# Editing an antibody Fv against an Exiguobacterium envelope stress protein

The starting design is an antibody Fv that sits against a largely helical face of its target, an Asp23/Gls24 family envelope stress response protein from Exiguobacterium, possibly a single domain of it.

Target: MPYENGMHSTEGDVNVSRHVVEMIAAVAVKETKHVSFTQEDTKLSERALMKHVKVDESDEGITINLSLYIAYGQSIIKTVTAVQERITQDMDTMLAMTPRSVNVKVVGIQL

Starting design: VH: QVQLVQSGAEVKKPGSSVKVSCKASGYTFTSDNIHWVRQAPGQGLEWMGVILPRYGVADYNQRFKGRVTITADESTSTAYMELSSLRSEDTAVYYCARTLEGGTEAAYWGQGTLVTVSS VL: DIVMTQTPLSLSVTPGQPASISCRSSRSLVNSKGENQLHWYLQKPGQSPQLLIYKASNRFIGVPDRFSGSGSGTDFTLKISRVEAEDVGVYYCSQSLNYPTTFGQGTKLEIK

Here is the predicted structure of the unmutated complex.
Amino acid sequence: MPYENGMHSTEGDVNVSRHVVEMIAAVAVKETKHVSFTQEDTKLSERALMKHVKVDESDEGITINLSLYIAYGQSIIKTVTAVQERITQDMDTMLAMTPRSVNVKVVGIQL
Amino acid sequence: QVQLVQSGAEVKKPGSSVKVSCKASGYTFTSDNIHWVRQAPGQGLEWMGVILPRYGVADYNQRFKGRVTITADESTSTAYMELSSLRSEDTAVYYCARTLEGGTEAAYWGQGTLVTVSS
Amino acid sequence: DIVMTQTPLSLSVTPGQPASISCRSSRSLVNSKGENQLHWYLQKPGQSPQLLIYKASNRFIGVPDRFSGSGSGTDFTLKISRVEAEDVGVYYCSQSLNYPTTFGQGTKLEIK
Repeated sequence: MPYENGMHSTEGDVNVSRHVVEMIAAVAVKETKHVSFTQEDTKLSERALMKHVKVDESDEGITINLSLYIAYGQSIIKTVTAVQERITQDMDTMLAMTPRSVNVKVVGIQL
Repeated sequence: QVQLVQSGAEVKKPGSSVKVSCKASGYTFTSDNIHWVRQAPGQGLEWMGVILPRYGVADYNQRFKGRVTITADESTSTAYMELSSLRSEDTAVYYCARTLEGGTEAAYWGQGTLVTVSS
Repeated sequence: DIVMTQTPLSLSVTPGQPASISCRSSRSLVNSKGENQLHWYLQKPGQSPQLLIYKASNRFIGVPDRFSGSGSGTDFTLKISRVEAEDVGVYYCSQSLNYPTTFGQGTKLEIK
């Protein structure tokens, strides 16, 4: 089942391949301070990081779901907001798209 | 000075493949997206796909059903478009085009590459 | 796919006279920042397309100010206040809001 064909409609058509959105989000997280997809520092490639990004496509737009670890002592609100803003900015710059939502679940503390 | 210089014209047989190159200069290659657009003789413009060199990912017009592959080589600042299973209706001028920095509009265009598909 | 419809498909203009080209999209082209993702190109005979107007109303660098763009949402207009011989060619509108990026059919401008 190809990931790039999750949902296709002529009305409100959001016809972008899932892997493009996954890569943009993965790079955004990698480049944002004090967050990571994994609890310990692992040197995962950008393509490997894509697998940690969950993208849902619907008639109403694109939803991006992330489960992240936050560095010890950092503000959760400020750090999550920074990730959400970076992803939103990068999608707008690169795709002329705004995600419907960027949902972040904080799953632990980065060691 | 931003420039996009494409490879030369090609004559191909039906069923074969063609790979057109697009060498970029005058800007940071990874800062913007590279689009591929074709124009059949006497016809309008048809978007084929895009590569985001910063990310190494591409996206395609579904009308080509996997016959097109777009890649980039950062070390040579060159994008490539390969079209497989060529048909006579693929005869066209193929353009690469670069977006404005921070934009989505195709601002700078290559000179075009004529691909002729005939037996 | 977002359908882009241009009118007229051909026009013939006396030098020095104005010209106007309409472009209509099948859906709004306004992005989340309130910007219209509608662009105008000119393809002169034997040349690659060149950007004239981006985001509905912004002239690209080097484009004479006799070219102007207007409109929002689904209805857009390119105007040339005083047509010159160098303006001959085919004009295209295009949207960059969604993939696939799509183009109007083109409007051929000739001097009579």

All structures and outcomes here come from comparing computed models of the interface, and none is measured. Numbering is sequential along each chain, and binder residues are marked heavy or light.

In CDR-H2, heavy Leu52, Tyr55 and Val57 cover a mostly hydrophobic target patch of His19, Val20, Met23, Ile24, Val27 and Met94. Heavy Arg54 forms a salt bridge with target Glu31, as does light Lys33 with target Asp92. Light Tyr99, in CDR-L3, rests on target Val16.

## 1. Heavy p.Ala58Leu / light p.Leu97His

This variant scores far below the starting design. Heavy Ala58 hydrogen-bonds to target His19 through its backbone, while light Leu97 has no stable contact. The variant cannot be placed reliably, and the old contacts do not explain why.

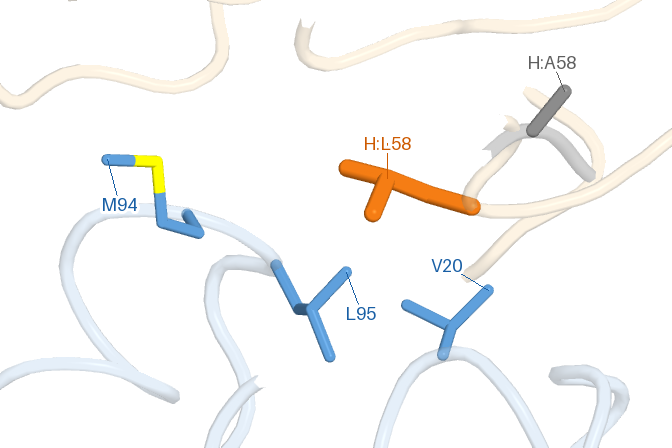
Heavy p.Ala58Leu overlaid on the earlier pose near target Val20, Met94 and Leu95, with the old side chain gray, the new one orange and target residues blue. These views use one predicted model apiece and draw its polar contacts as dashes; the discussion ignores those that don't recur across predictions.

## 2. Heavy p.Asp59Val / light p.Leu97Ile

The modelled interaction gets weaker. Heavy Asp59 hydrogen-bonds to the side chain and backbone of target Ser17, which a valine side chain cannot do. Heavy Val59 only grazes target Leu95, and light Ile97 grazes target Ala96 and Met97. The pose shifts, pulling heavy Val57 off target His19 and Met23, so the lost polar anchor may matter.

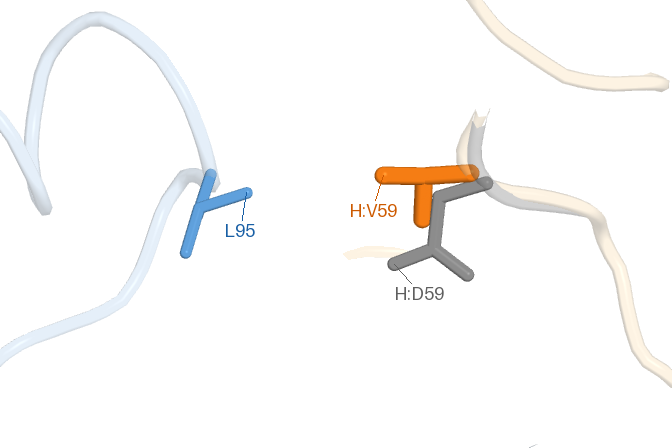
Heavy p.Asp59Val near target Leu95, with the old binder overlaid on the new pose.

## 3. Heavy p.Tyr55His / heavy p.Thr104Ile

By the model, this variant is much less likely to bind, and no dependable pose emerges. Heavy Tyr55 spans target Met23, Ile24, Val27 and Met94, a greasy surface that the smaller, more polar histidine probably covers poorly. Heavy Thr104, in CDR-H3, only skims target Leu95 and Ala96 before the edit.

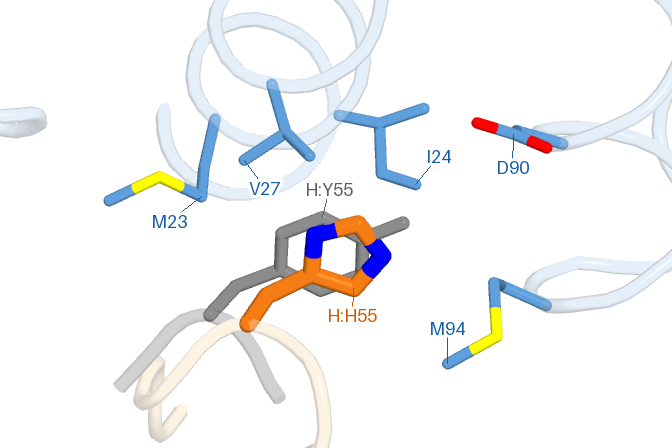
Heavy p.Tyr55His with target Met23, Ile24, Val27, Asp90 and Met94.

## 4. Heavy p.Arg54Lys / light p.Gln37Arg

The calculation strongly disfavors this pair and settles on no clear pose. Lysine keeps the charge that heavy Arg54 offers target Glu31, but lacks its flat, broad hydrogen-bonding group, so charge alone may be insufficient. Light Gln37, in CDR-L1, has no lasting contact to lose.

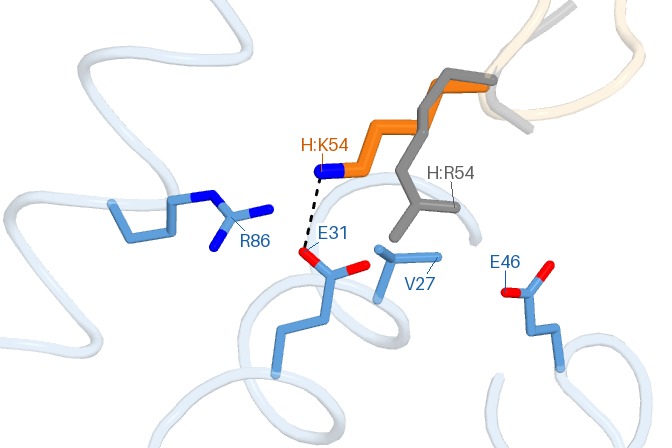
Heavy p.Arg54Lys with target Val27, Glu31, Glu46 and Arg86.

## 5. Heavy p.Leu52Gln / light p.Ser32Leu

The result is a far poorer predicted binder, with an uncertain placement. Glutamine puts a polar amide where heavy Leu52 lies against target Met94, plausibly spoiling a hydrophobic contact. Light Ser32 only brushes target Thr98, and the effect of enlarging it cannot be separated.

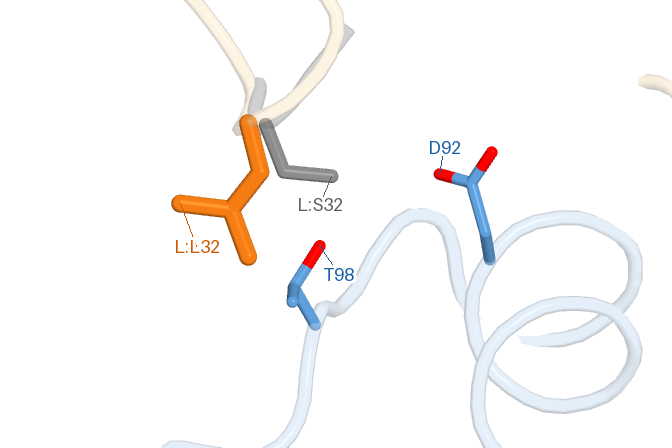
Light p.Ser32Leu overlaid on the earlier pose near target Asp92 and Thr98.

## 6. Heavy p.Tyr55Leu / light p.Asn98Leu

This variant scores far below the current lead, still the starting design, and has no reliable pose. Leucine keeps heavy position 55 hydrophobic, which suggests the target patch also needs the ring's breadth. Light Asn98, only marginally touching target Asp13, loses its amide at the same time.

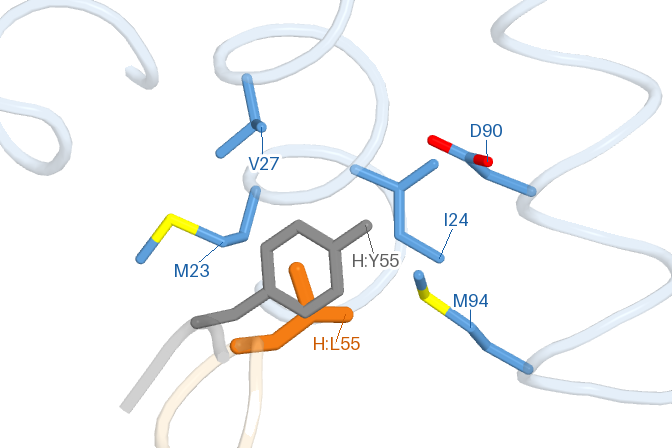
Heavy p.Tyr55Leu with target Met23, Ile24, Val27, Asp90 and Met94.

## 7. Heavy p.Tyr55Gln / light p.Asn31Thr

The modelled interaction becomes much weaker. The Fv adopts a different pose, with heavy Gln55 against target Thr38, away from the hydrophobic patch. Light Thr31 loses asparagine's faint contact with target Ala96. Although always paired with another edit, each replacement of heavy Tyr55 fares badly, pointing to it as an anchor.

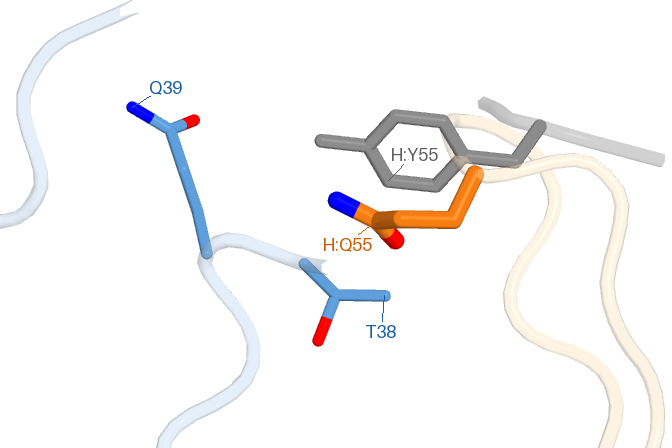
Heavy p.Tyr55Gln near target Thr38 and Gln39, with the old binder overlaid on the new pose.

## 8. Heavy p.Ala106Leu / light p.Pro100Arg

This variant is more likely to bind, by the model, and becomes the current lead. Unlike the proline, light Arg100 reaches the target, hydrogen-bonding to the backbone of Asn15. The pose shifts: light Asn98 settles on target Val16, and light Tyr99 adds packing on target Val20 and a bond to the Ser17 backbone. An exposed loop backbone suits arginine's long donor side chain. Heavy position 106 has no stable contact either way, though it could act indirectly.

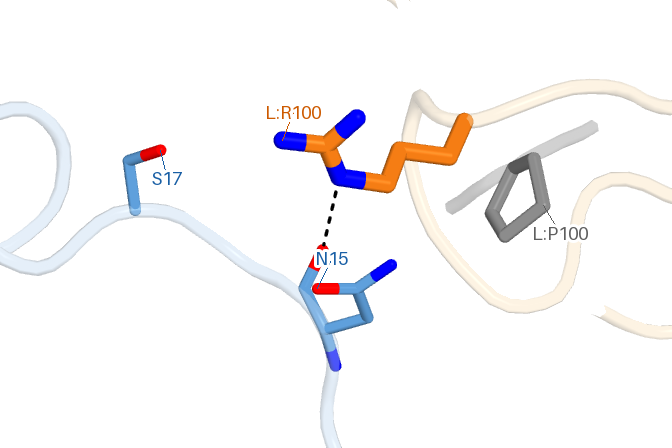
Light p.Pro100Arg with target Asn15 and Ser17.

## 9. Heavy p.Gly103Asp / light p.Leu97Met

The pair is disfavored by the calculation. Heavy position 103 still only grazes target Thr93, while light Met97 loses leucine's slight contact with target Leu95 and Ala96. The new CDR-L3 contacts with target Asn15, Val16 and the Ser17 backbone disappear, perhaps because light Leu97 helps position that loop.

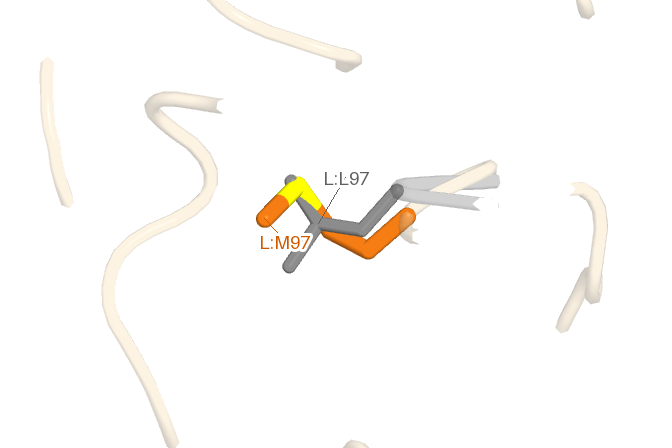
Light p.Leu97Met, with no target residue close enough to draw.

## 10. Heavy p.Leu52Ala / light p.Tyr99Val

A much poorer predicted binder results, without a trustworthy pose. Light Tyr99 covers target Val16, Val20 and Leu95 and bonds to the Ser17 backbone, whereas valine has neither the reach nor a hydroxyl. Heavy Leu52 lightly borders the same surface, so both truncations probably leave it underfilled.

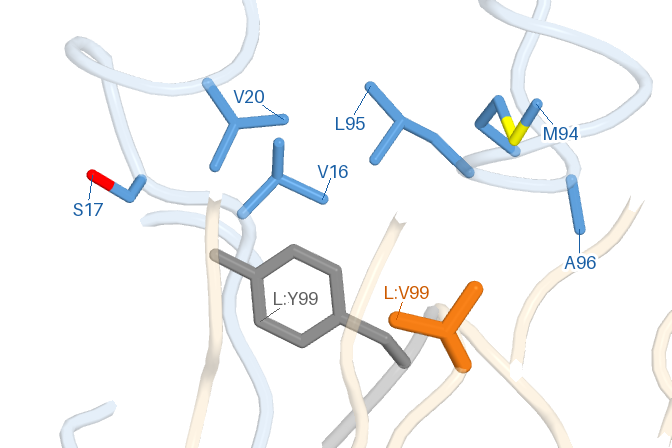
Light p.Tyr99Val with target Val16, Ser17, Val20, Met94, Leu95 and Ala96.

## 11. Heavy p.Asn33Ile / heavy p.Arg54Tyr

This variant scores above the current lead and replaces it. In CDR-H1, heavy Ile33 trades a hydrogen bond to the target Met94 backbone for packing on that residue. Heavy Tyr54 trades the salt bridge for a hydrogen bond and packing with target Glu31. It also removes a positive charge near target Arg86, which may relieve repulsion.

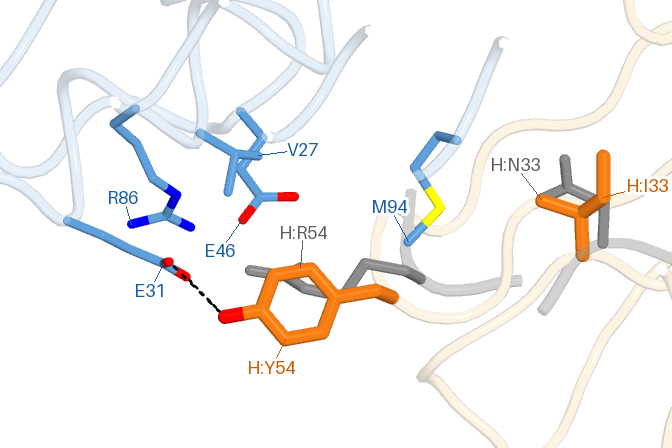
Heavy p.Arg54Tyr and heavy p.Asn33Ile with target Val27, Glu31, Glu46, Arg86 and Met94.

## 12. Heavy p.Glu101Pro / light p.Gln37Arg

The modelled interaction gets stronger, and both edits are carried forward. Heavy position 101 has no stable contact before or after, and light position 37 still only brushes target Ala96, so their contacts do not explain the gain. Elsewhere, light Arg100 now lies along target Asp13 and Val14, while light Tyr99 loses its bond to target Ser17. Proline might stiffen CDR-H3. Light Arg37 is tolerated here, casting more suspicion on heavy Lys54 in variant 4.

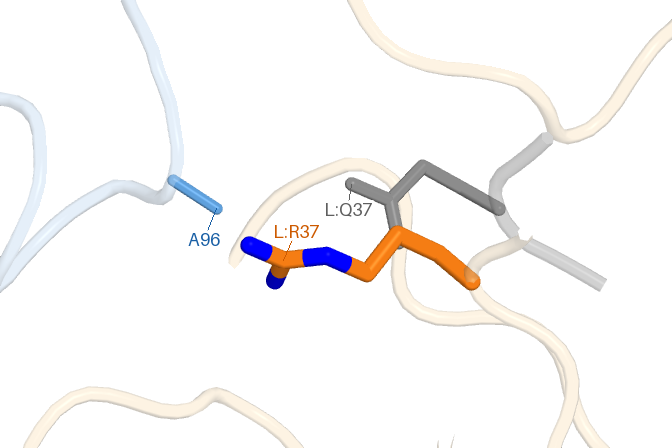
Light p.Gln37Arg with target Ala96.

## 13. Heavy p.Ile33Asn / heavy p.Gly102Ser

The variant scores level with the current lead, which is retained. Heavy Asn33 regains its bond to the target Met94 backbone, but packing on Met94 by heavy positions 33 and 52 is lost. Heavy Ser102, like the glycine, skims target Thr93. Polar and hydrophobic contacts at heavy position 33 seem roughly interchangeable.

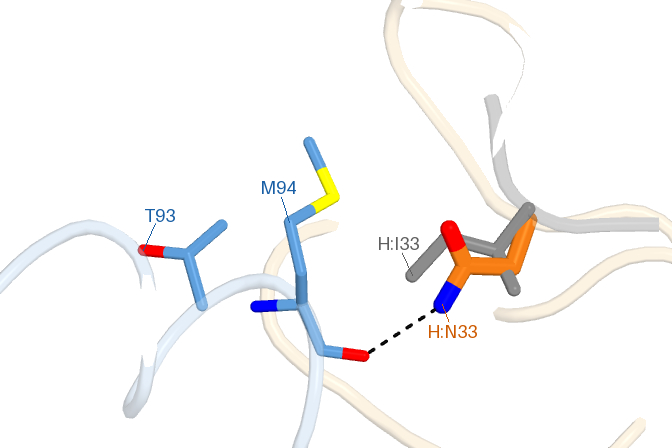
Heavy p.Ile33Asn with target Thr93 and Met94.

## 14. Heavy p.Tyr54Glu / heavy p.Gly103Phe

By the model, this variant is less likely to bind. Heavy Glu54 loses tyrosine's hydrogen bond and packing with target Glu31, as might be expected between like charges. Heavy Phe103 finds no stable contact despite its size, and light Arg100 stops packing on target Asp13 and Val14.

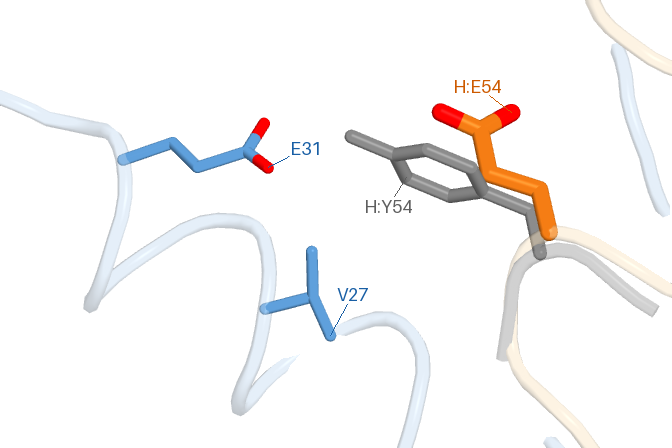
Heavy p.Tyr54Glu with target Val27 and Glu31.

## 15. Heavy p.Ile33Val / heavy p.Ala58Met

The calculation has no clear preference, so the current lead stays. Heavy Val33 still packs on target Met94, and heavy Met58 keeps the backbone bond to target His19, which needs no particular side chain. Hydrogen bonds are both gained and lost elsewhere. Bulk at heavy position 58 therefore seems unlikely to explain variant 1 by itself.

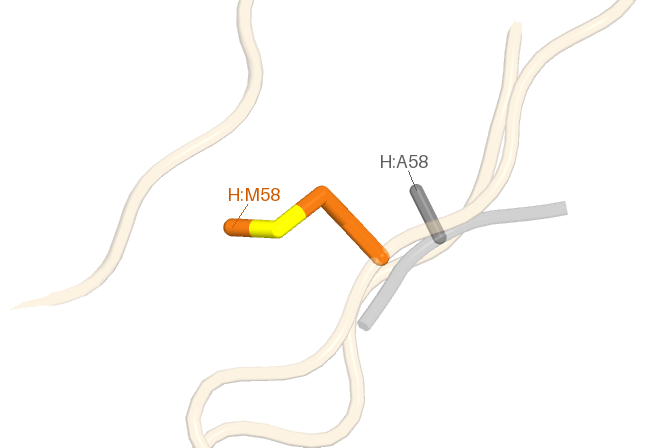
Heavy p.Ala58Met, with no target residue close enough to draw.

## 16. Heavy p.Tyr54His / heavy p.Gly56Arg

The modelled interaction is about unchanged, and neither edit is kept. Heavy His54 preserves the hydrogen bond to target Glu31 without the packing. Heavy Arg56 forms a salt bridge with target Glu46, where glycine only grazed target Arg47. That gain may be offset as heavy Tyr55 leaves target Met23 and light Arg100 loses its packing on target Asp13 and Val14.

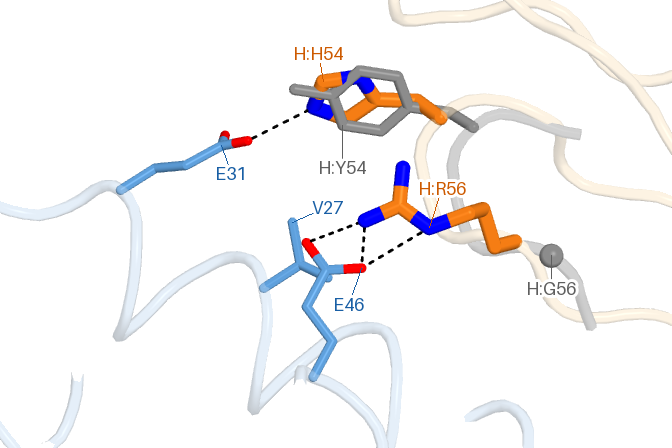
Heavy p.Tyr54His and heavy p.Gly56Arg with target Val27, Glu31 and Glu46.

## 17. Heavy p.Leu52Pro / light p.Arg100Lys

This variant scores far below the current lead. Heavy Pro52 scarcely reaches target Met94 and may distort CDR-H2. Light Lys100 keeps the backbone bond to target Asn15 but no longer packs on Asp13 and Val14. The pose shifts, breaking the bonds from heavy Ala58 to target His19 and from heavy Asp59 to the target Ser17 side chain.

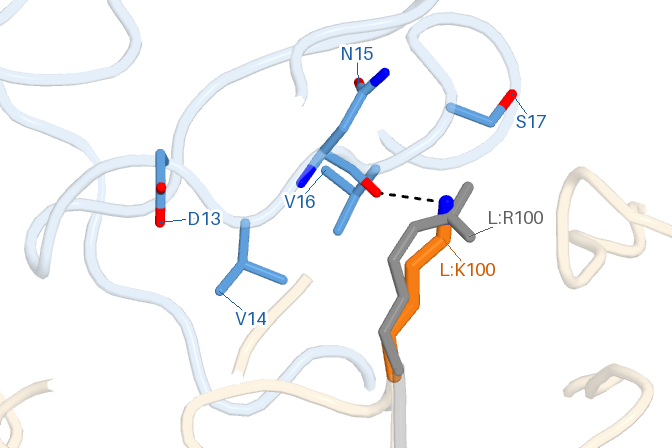
Light p.Arg100Lys with target Asp13, Val14, Asn15, Val16 and Ser17.

## What this target wants

Variant 12 is the best design overall, a far better predicted binder than the start, with a confidently modelled interface. It carries heavy p.Asn33Ile / p.Arg54Tyr / p.Glu101Pro / p.Ala106Leu and light p.Gln37Arg / p.Pro100Arg.

Final design: VH: QVQLVQSGAEVKKPGSSVKVSCKASGYTFTSDIIHWVRQAPGQGLEWMGVILPYYGVADYNQRFKGRVTITADESTSTAYMELSSLRSEDTAVYYCARTLPGGTELAYWGQGTLVTVSS VL: DIVMTQTPLSLSVTPGQPASISCRSSRSLVNSKGENRLHWYLQKPGQSPQLLIYKASNRFIGVPDRFSGSGSGTDFTLKISRVEAEDVGVYYCSQSLNYRTTFGQGTKLEIK

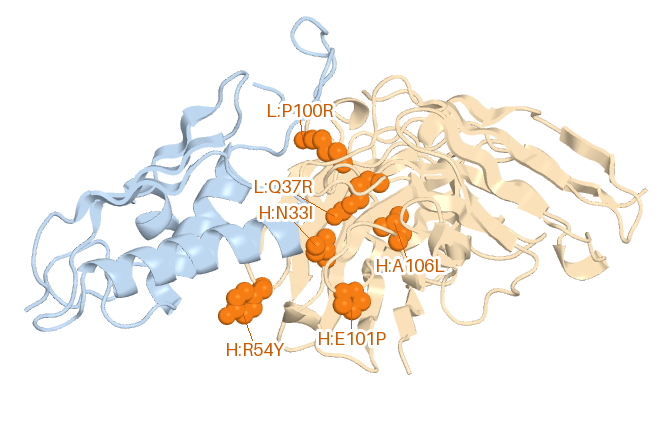
The final complex, with the target pale blue, the binder pale orange and side chains that differ from the start as orange spheres.

The predictions favor hydrophobic cover over the target's helical patch: a broad aromatic ring at heavy Tyr55, flanked by heavy Leu52 on target Met94 and heavy Val57 on target His19, Val20 and Met23. Light Tyr99 extends this cover to target Val16 and Leu95. At the edges they favor hydrogen bonding, with a neutral ring at heavy position 54 for target Glu31, heavy Asp59 for target Ser17, and light Asn98 and Arg100 for the target backbone at Val14 and Asn15. Light Lys33 keeps its salt bridge to target Asp92, though it is never varied, and heavy position 33 accepts isoleucine, valine or asparagine.

Because edits come in pairs, individual contributions remain inferences. The predictions argue against smaller or more polar residues at heavy positions 52 and 55, valine at heavy 59 or light 99, and glutamate or lysine at heavy 54. Replacing light Leu97 or heavy Gly103 also accompanies a weaker modelled interaction each time, although both hardly touch the target.